What makes a binder fit the loops of a DUF5348 domain

The feature that stands out on this site is a phenylalanine held out on a loop, a greasy aromatic ring with polar and acidic neighbors. A binder has to cover that ring and still satisfy the polar groups around it. The target is a DUF5348 domain-containing protein from Paenibacillaceae, and the binder is a three-helix minibinder of 77 residues. Both the complexes and the verdicts below are computer predictions judged at the binding interface, not laboratory measurements.

Target sequence: MRRYECLESFYIDKKDDNGFSTDSEIVIEAGGVWTDSEEEYRFVGGEVRLETADGLWIELPRRMVNQYFKEQ
Starting binder: SIKEKIERIASLVVANFEKRVAARPGEADKHREIYLEYLEYYDQLIANAREIGDEELAASIAAQKAAFEERYGHYLN

Predicted complex (target, then binder):
């Protein structure tokens, strides 16, 4: 199970429970620890799905994972 | 099931799209951006259907996407 630490805060569109945009943003905080999901389903696309223990998810292209995260 | 999830989300796309456009009256550039975003949602639903091997579901969603393009493609203008 791969884990990632966010190294630099960034903003991303806030999605509702069905993956639709809410026209607002959330911040992904530096220091946060995320798990690489083994689930293949994608709400919005992206090469990597990251999840927290609290059920928050983000789906990002590999380039953004490489830019903002470090594998632990 | 993954199939039921795909079908449920597909059933919400048009209503969600119309709500987002209605919230921004007169914002033609935003309407175009939203239209393109919702084409991507259909593409992702199709990809999810193909990932579980359900080609009939994928074709059904592709038909829904085509109908969406016919009805709302004017937002590209």
């Amino acid at each position: 199970m791969r884990r990632y630490e966010c190294l630099e805060s960034f903003y991303i569109d806030k999605k509702d429970d069905n993956g639709f945009s809410t026209d607002s943003e959330i911040v992904i905080e530096a220091g946060g620890v995320w798990t690489d999901s083994e689930e293949e389903y994608r709400f919005v696309g992206g090469e990597v799905r990251l999840e927290t223990a609290d059920g928050l998810w983000i789906e990002l292209p590999r380039r953004m994972v490489n830019q903002y995260f470090k594998e632990q | 099931s993954i199939k039921e999830k795909i079908e449920r989300i597909a059933s919400l796309v048009v209503a969600n799209f119309e709500k987002r456009v209605a919230a921004r009256p007169g914002e033609a550039d935003k309407h175009r951006e939203i239209y393109l975003e919702y084409l991507e949602y259909y593409d992702q639903l199709i990809a999810n259907a193909r990932e579980i091997g359900d080609e009939e579901l994928a074709a059904s969603i592709a038909a829904q996407k085509a109908a969406f393009e016919e009805r709302y493609g004017h937002y590209l203008n």

The phenylalanine is the target's F20. Around it sit N18, G19, S21 and D23, and a second loop runs from E40 to G45. In the starting model, helix 1 of the binder lays I9, L12, V13 and N16 near F20, while I2, K5 and I6 cover the target's Y41. R8 hydrogen-bonds to N18, and R20 forms a salt bridge with D23. Helix 2 adds Y38 and Y41 at F20, then Q44, N48 and E51 along the second loop. Both chains have a Y41, so watch whose is meant.

The first design combines R8->V and I9->P on helix 1. In the parent, R8 hydrogen-bonds to N18 and I9 packs against N18, F20 and F43. The pair and its consequence for complex formation with the target: a large predicted loss. The model finds no placement it trusts, so there are no new contacts to read. Proline tends to disrupt a helix, which may be part of the problem. The parent stays.

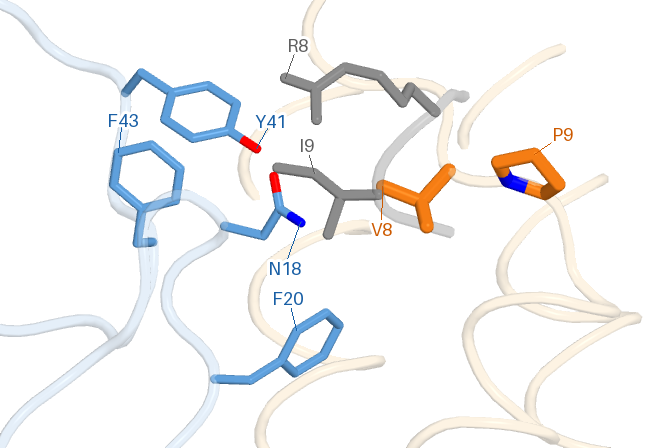
Close-up of R8->V and I9->P laid onto the earlier design's pose, old side chains gray, new ones orange, and target residues N18, F20, Y41 and F43 blue. Only one of the repeated predictions is pictured each time, with dashes for its possible hydrogen bonds; the text follows the consensus of the predictions, so the two can differ.

Next come K5->T and I6->P, also on helix 1. K5 lies against the target's Y41 and F43, and I6 against Y41. Here is the call for this pair: predicted binding is far down. Neither new residue keeps a lasting contact with the target, and Q44 loses R42, though L12 picks up N18. Threonine is shorter than lysine and proline is a poor helix residue, so lost reach and a disturbed helix are both plausible. The parent is unchanged.

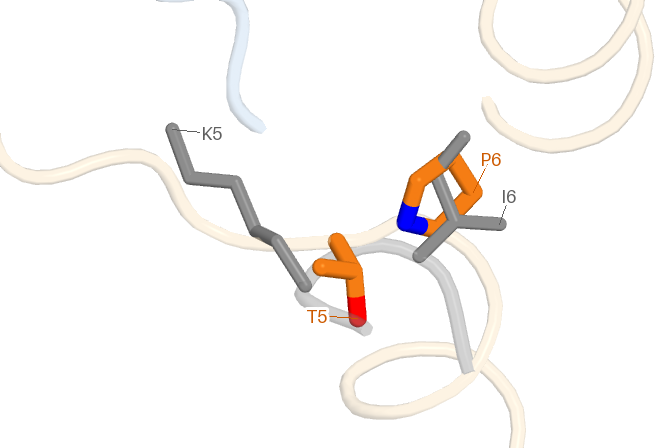
Close-up of K5->T and I6->P with the old binder laid onto the new pose; no target residue is close enough to be drawn.

Now N16->S on helix 1 and Q44->N on helix 2. N16 rests on F20; Q44 touches R42 and G45 and hydrogen-bonds to the backbone of G45. With both substitutions applied, binding to the target is presumably reduced. S16 still meets F20, but N44 now contacts only V44, including its backbone. Binder Y41 also loses its hydrogen bond to the backbone of G19, and E51 comes away from E40. Asparagine is one carbon shorter than glutamine, which may be why G45 is lost. The parent holds.

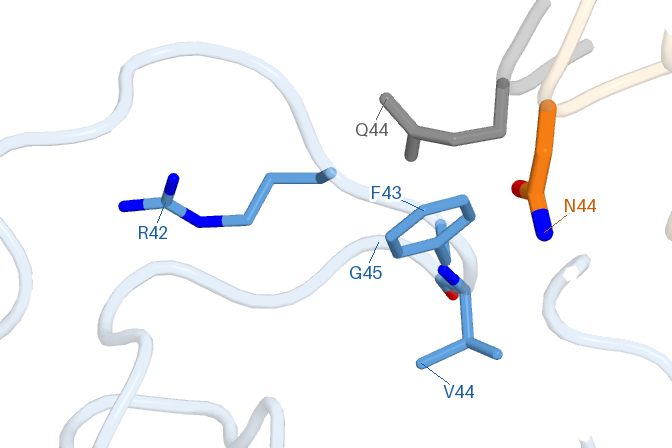
Close-up of Q44->N, with target residues R42, F43, V44 and G45.

I2->T and I6->A both trim the start of helix 1, where the two isoleucines pack on the target's Y41. The consequence for complex formation with the target: a large loss, as modelled. No reliable pose comes out. The likely reason is less greasy surface to set against the tyrosine ring. Neither change is kept.

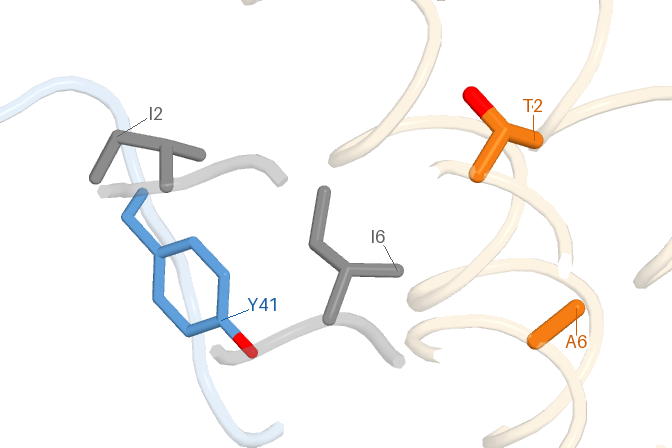
Close-up of I2->T and I6->A laid onto the earlier design's pose, with the target's Y41.

The next design tries R20->K together with Q44->N. R20 holds a salt bridge with D23, and Q44 has the R42 and G45 contacts described above. Here is the call for the pair: predicted binding is far down. K20 keeps the salt bridge, and E37 even gains a hydrogen bond to S21. N44 again misses G45, touching V44 and the backbone of F43 instead. That loss may contribute, but the contacts don't account for so large a drop. The parent stays.

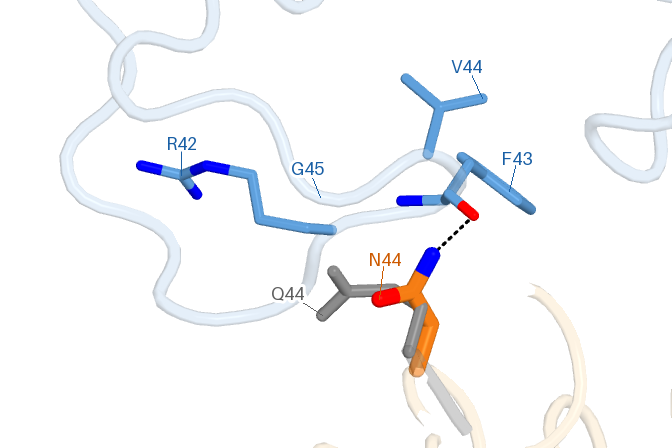
Close-up of Q44->N in the design that also carries R20->K, with target residues R42, F43, V44 and G45.

Q44->Y and E51->R come together on helix 2. Q44 works as before, while E51 sits against E40, acid facing acid. With the two applied, binding to the target is presumably enhanced. Y44 spreads over F43, V44 and G45 and hydrogen-bonds to the backbone of V44. R51 still packs on E40, now with the opposite charge, and R20 adds packing on D23. Binder Y41 loses the G19 backbone. Relief of the charge clash is a sensible inference, but the pair can't be split. Both substitutions carry forward into a new parent.

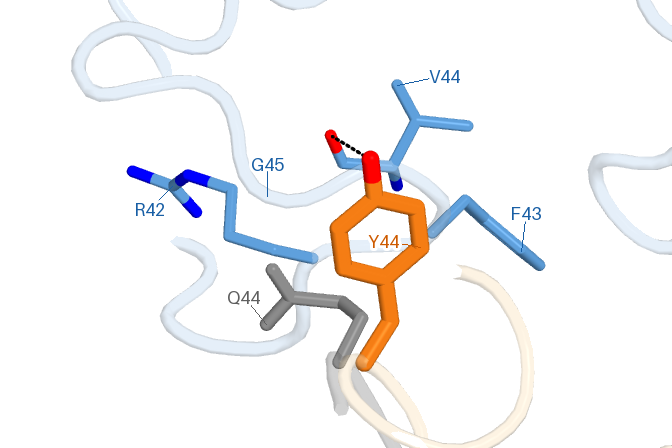
Close-up of Q44->Y, with target residues R42, F43, V44 and G45.

K19->E on helix 1 and Q64->M on helix 3 change residues with no lasting target contact. The consequence for complex formation with the target: a predicted loss. The new residues don't touch the target either, and binder Y41 actually regains its hydrogen bond to the G19 backbone. The contacts don't explain this result. The parent keeps K19 and Q64.

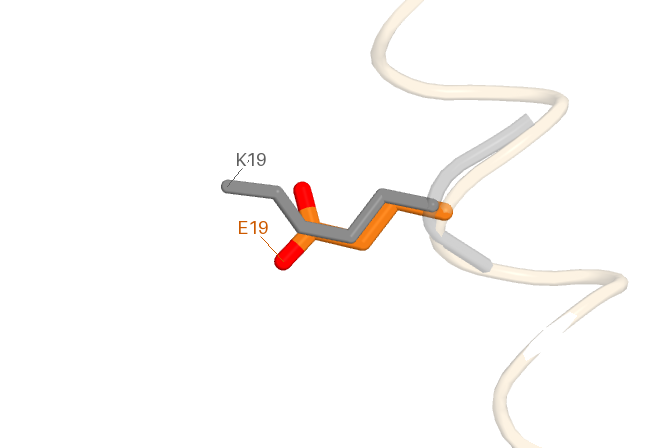
Close-up of K19->E; no target residue is close enough to be drawn.

I6->V and I9->L are conservative swaps on helix 1. I6 only grazes the target's Y41, while I9 packs on N18, F20 and F43. Here is the call for them: predicted binding is far down. V6 behaves like I6. L9 keeps N18 and F43 and reaches Y41, but gives up F20. Binder Y41 shifts as well, gaining G19 packing and the N18 backbone but losing the S21 backbone. Leucine is as greasy as isoleucine, so side-chain shape may matter here. The parent is unchanged.

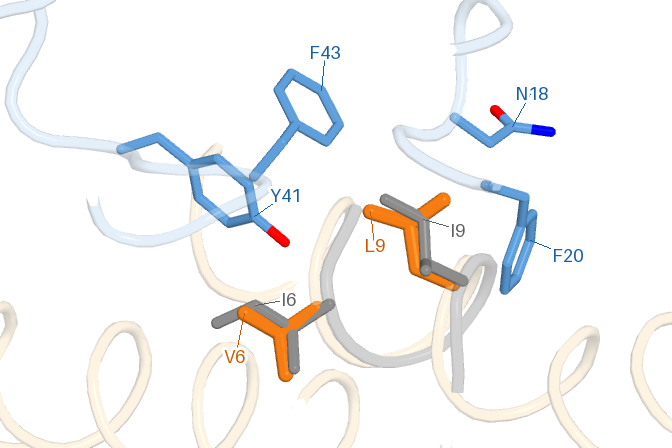
Close-up of I6->V and I9->L, with target residues N18, F20, Y41 and F43.

Y44->T and L45->Y are neighbors on helix 2. Y44 covers F43, V44 and G45 and bonds to the V44 backbone; L45 just brushes the target's Y41. With this pair applied, binding to the target is presumably enhanced. T44 packs on R42, V44 and G45 and hydrogen-bonds to the backbone of both V44 and G45. Y45 makes light contact with F20 and F43. K5 gains F43, and R20 trades its packing on D23 for S21, adding a hydrogen bond to the S21 backbone. A small polar side chain seems to suit the exposed backbone here, though L45->Y may share the credit. Both become part of the parent.

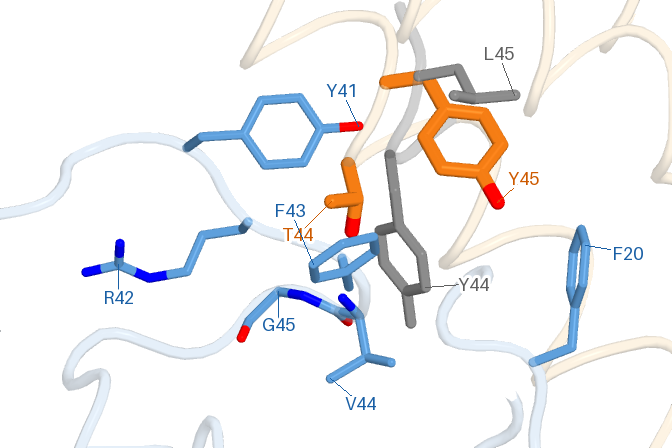
Close-up of Y44->T and L45->Y, with target residues F20, Y41, R42, F43, V44 and G45.

V13->R on helix 1 is paired with Y45->F on helix 2. V13 packs on F20, and Y45 lightly touches F20 and F43. The consequence for complex formation with the target: a large predicted loss. R13 still lies on F20 and F45 packs on F43, but T44 loses G45 altogether. Putting a charge in a greasy patch is a likely cost. The parent stays.

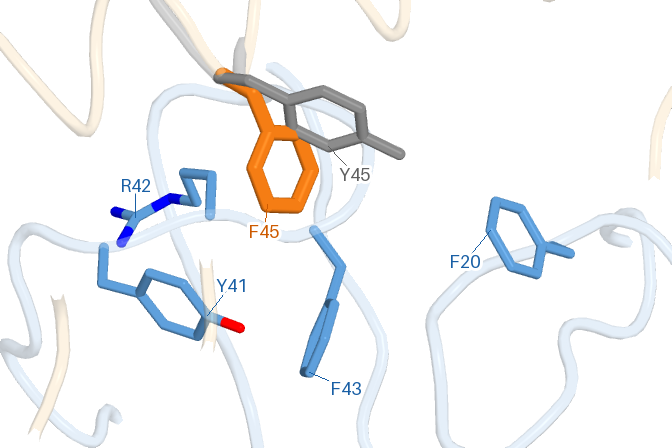
Close-up of Y45->F, with target residues F20, Y41, R42 and F43.

Two tryptophans follow, R8->W and N48->W. R8 hydrogen-bonds to N18; N48 packs on the target's Y41 and bonds to the backbone of R42. Here is the call for the pair: predicted binding is far down. W48 keeps that bond and adds E40 and R42 packing, yet W8 hardly reaches N18, and binder Y41 comes off V44. Losing the R8 hydrogen bond may outweigh the added surface. Neither tryptophan is kept.

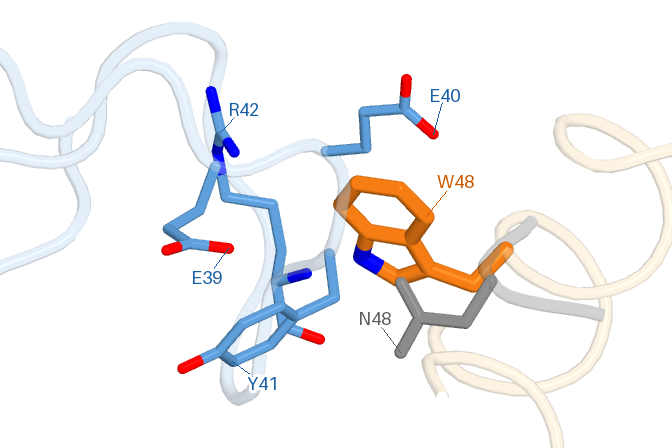
Close-up of N48->W, with target residues E39, E40, Y41 and R42.

I2->Q and Y45->R put polar side chains where I2 packs on the target's Y41 and Y45 skims F20 and F43. With both applied, binding to the target is presumably much reduced. The model gives no dependable pose. Swapping greasy or aromatic surface for polar groups probably weakens the hold on those rings. The parent holds.

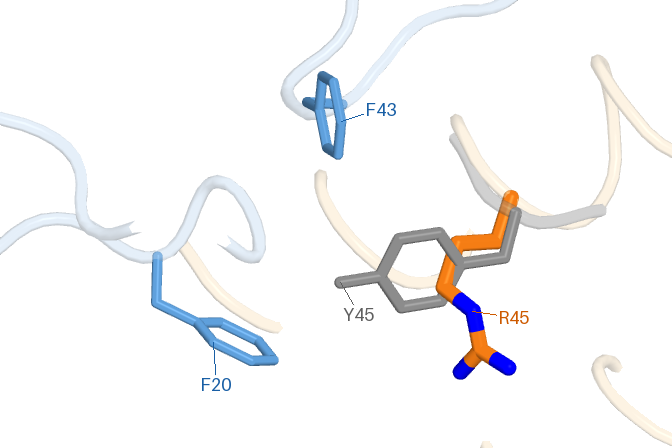
Close-up of Y45->R laid onto the earlier design's pose, with target residues F20 and F43.

I9->M is tested with R24->H. In the current parent I9 packs on F20 and F43, and R24, in the loop after helix 1, forms a salt bridge with D23. The consequence for complex formation with the target: a predicted loss. M9 touches N18 instead of either phenylalanine. H24 still hydrogen-bonds to D23, but the salt bridge is gone, and binder Y41 loses the G19 backbone. Lost aromatic packing and a weaker charge pair both fit. The parent is unchanged.

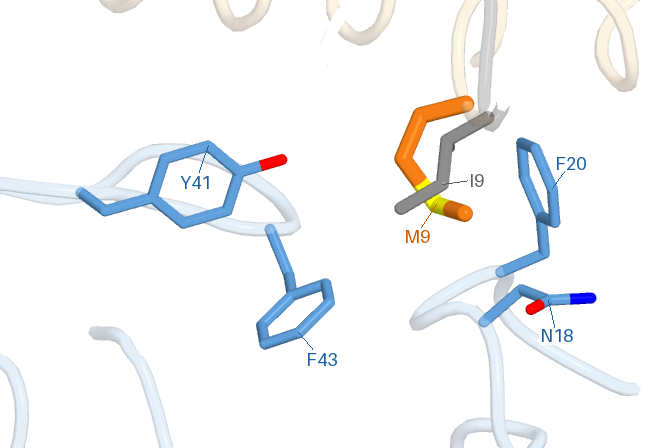
Close-up of I9->M, with target residues N18, F20, Y41 and F43.

I9->V and V13->L shift bulk between two helix 1 residues, I9 on F20 and F43 and V13 on F20. Here is the call for them: predicted binding is far down. Both still pack on F20, but V9 no longer reaches F43. R20 loses S21 and R24 loses D23, despite a new R51 salt bridge with E40. Valine is smaller than isoleucine, which may explain the missing F43 contact. The parent stays.

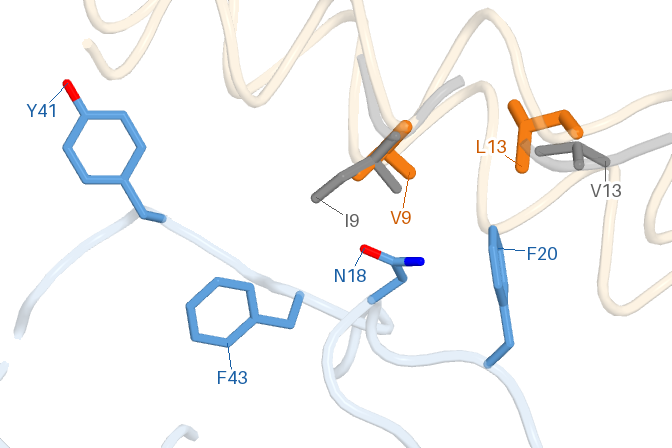
Close-up of I9->V and V13->L, with target residues N18, F20, Y41 and F43.

Y41->F and N48->L remove polar groups from helix 2. Binder Y41 packs on F20 and V44 and hydrogen-bonds to S21 and to the backbone of G19 and S21; N48 bonds to the R42 backbone. With both applied, binding to the target is presumably much reduced. No pose is trustworthy. Neither new side chain can form hydrogen bonds, a likely cost. Both are dropped.

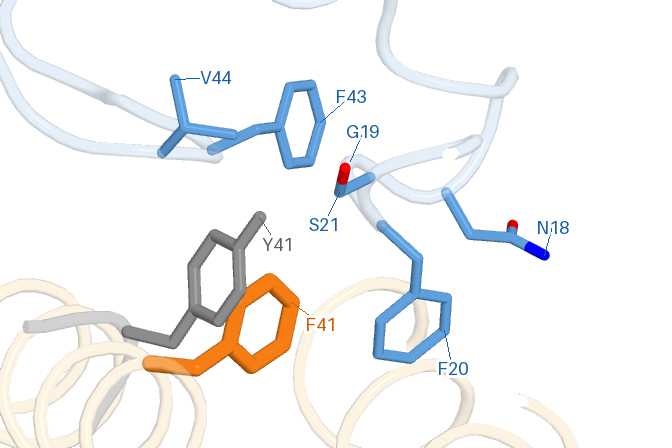
Close-up of Y41->F, with target residues N18, G19, F20, S21, F43 and V44.

V13->T and A23->L both fall on helix 1. V13 packs on F20, and A23 sits at the edge of D23. The consequence for complex formation with the target: a large loss, as computed. Again the model can't place the complex with confidence. Threonine is close to valine in size but more polar, so it may suit F20 less well. The parent holds.

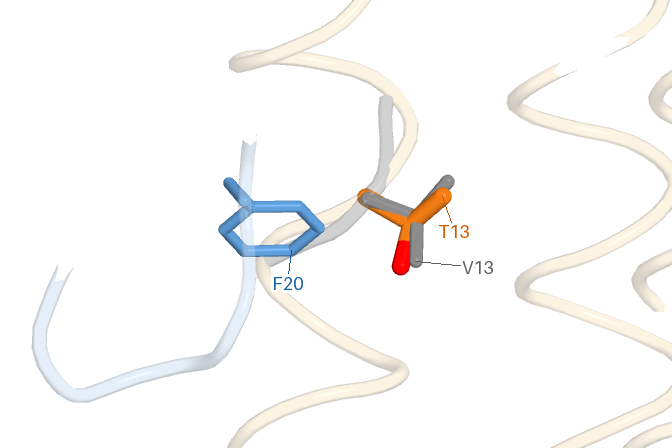
Close-up of V13->T, with target residue F20.

I2->Y and Y41->Q alter both helices. I2 packs on the target's Y41, while binder Y41 has the F20, V44, G19 and S21 contacts just listed. Here is the call for the pair: predicted binding is far down. There is no reliable pose to inspect. Glutamine can hydrogen-bond but has no aromatic ring to offer F20, a probable weakness. The parent stays.

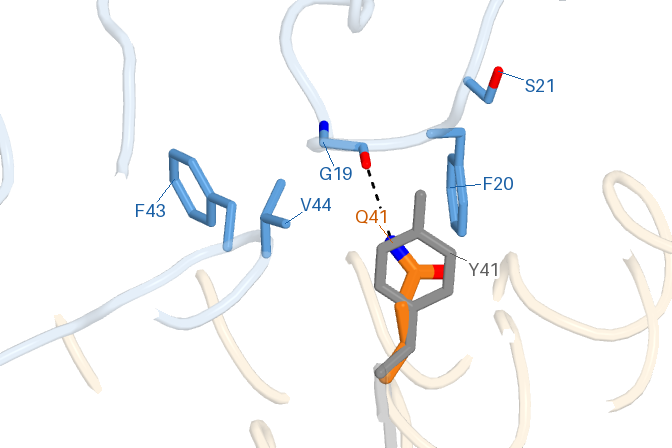
Close-up of Y41->Q, with target residues G19, F20, S21, F43 and V44.

I6->V returns with Y38->W. I6 grazes the target's Y41, and Y38 packs on F20. With the two applied, binding to the target is presumably much reduced. V6 and W38 keep those same contacts, while R20 moves its packing from S21 to T22. That small shift doesn't explain the size of the drop. Neither substitution is kept.

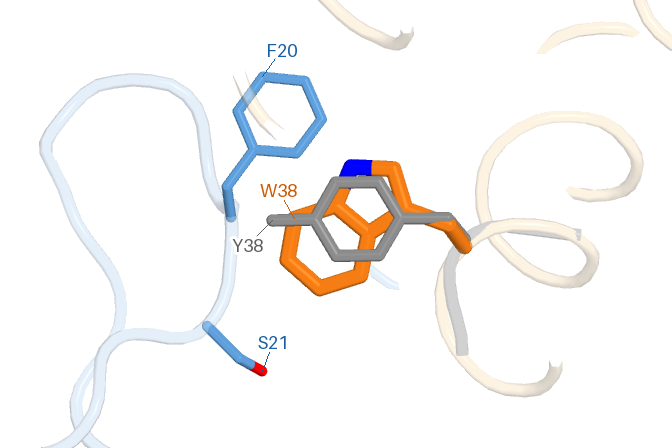
Close-up of Y38->W, with target residues F20 and S21.

The best design is therefore the start plus Q44->T, L45->Y and E51->R, predicted to bind far better than the starting binder.

Final sequence: SIKEKIERIASLVVANFEKRVAARPGEADKHREIYLEYLEYYDTYIANARRIGDEELAASIAAQKAAFEERYGHYLN

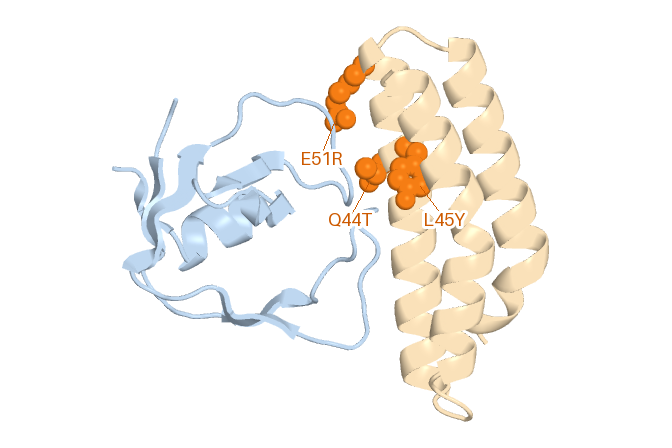
The whole final complex, target pale blue and binder pale orange, with the side chains that differ from the start as orange spheres.

What does this target want from a binder? The predictions favor a snug, greasy cover for F20: I9, L12 and V13 from helix 1, with Y38 and Y41 from helix 2. Position 9 loses with P, L, M or V, and position 13 with R, L or T. Binder Y41 seems to need both its ring and its polar group, since F and Q each fail. I2 looks best left greasy against the target's Y41. Arginines suit the acidic spots: R20 and R24 at D23, and R51 at E40, where an acid is best avoided. R8 looks worth keeping for N18, and N48 for the R42 backbone. At position 44, a small polar T that reaches the V44 and G45 backbone is favored, while N falls short of G45. Avoid proline in helix 1, and don't assume that extra bulk or extra contacts will help. Every substitution here was tested in a pair, so each of these single-position lessons is a lean, not a proof.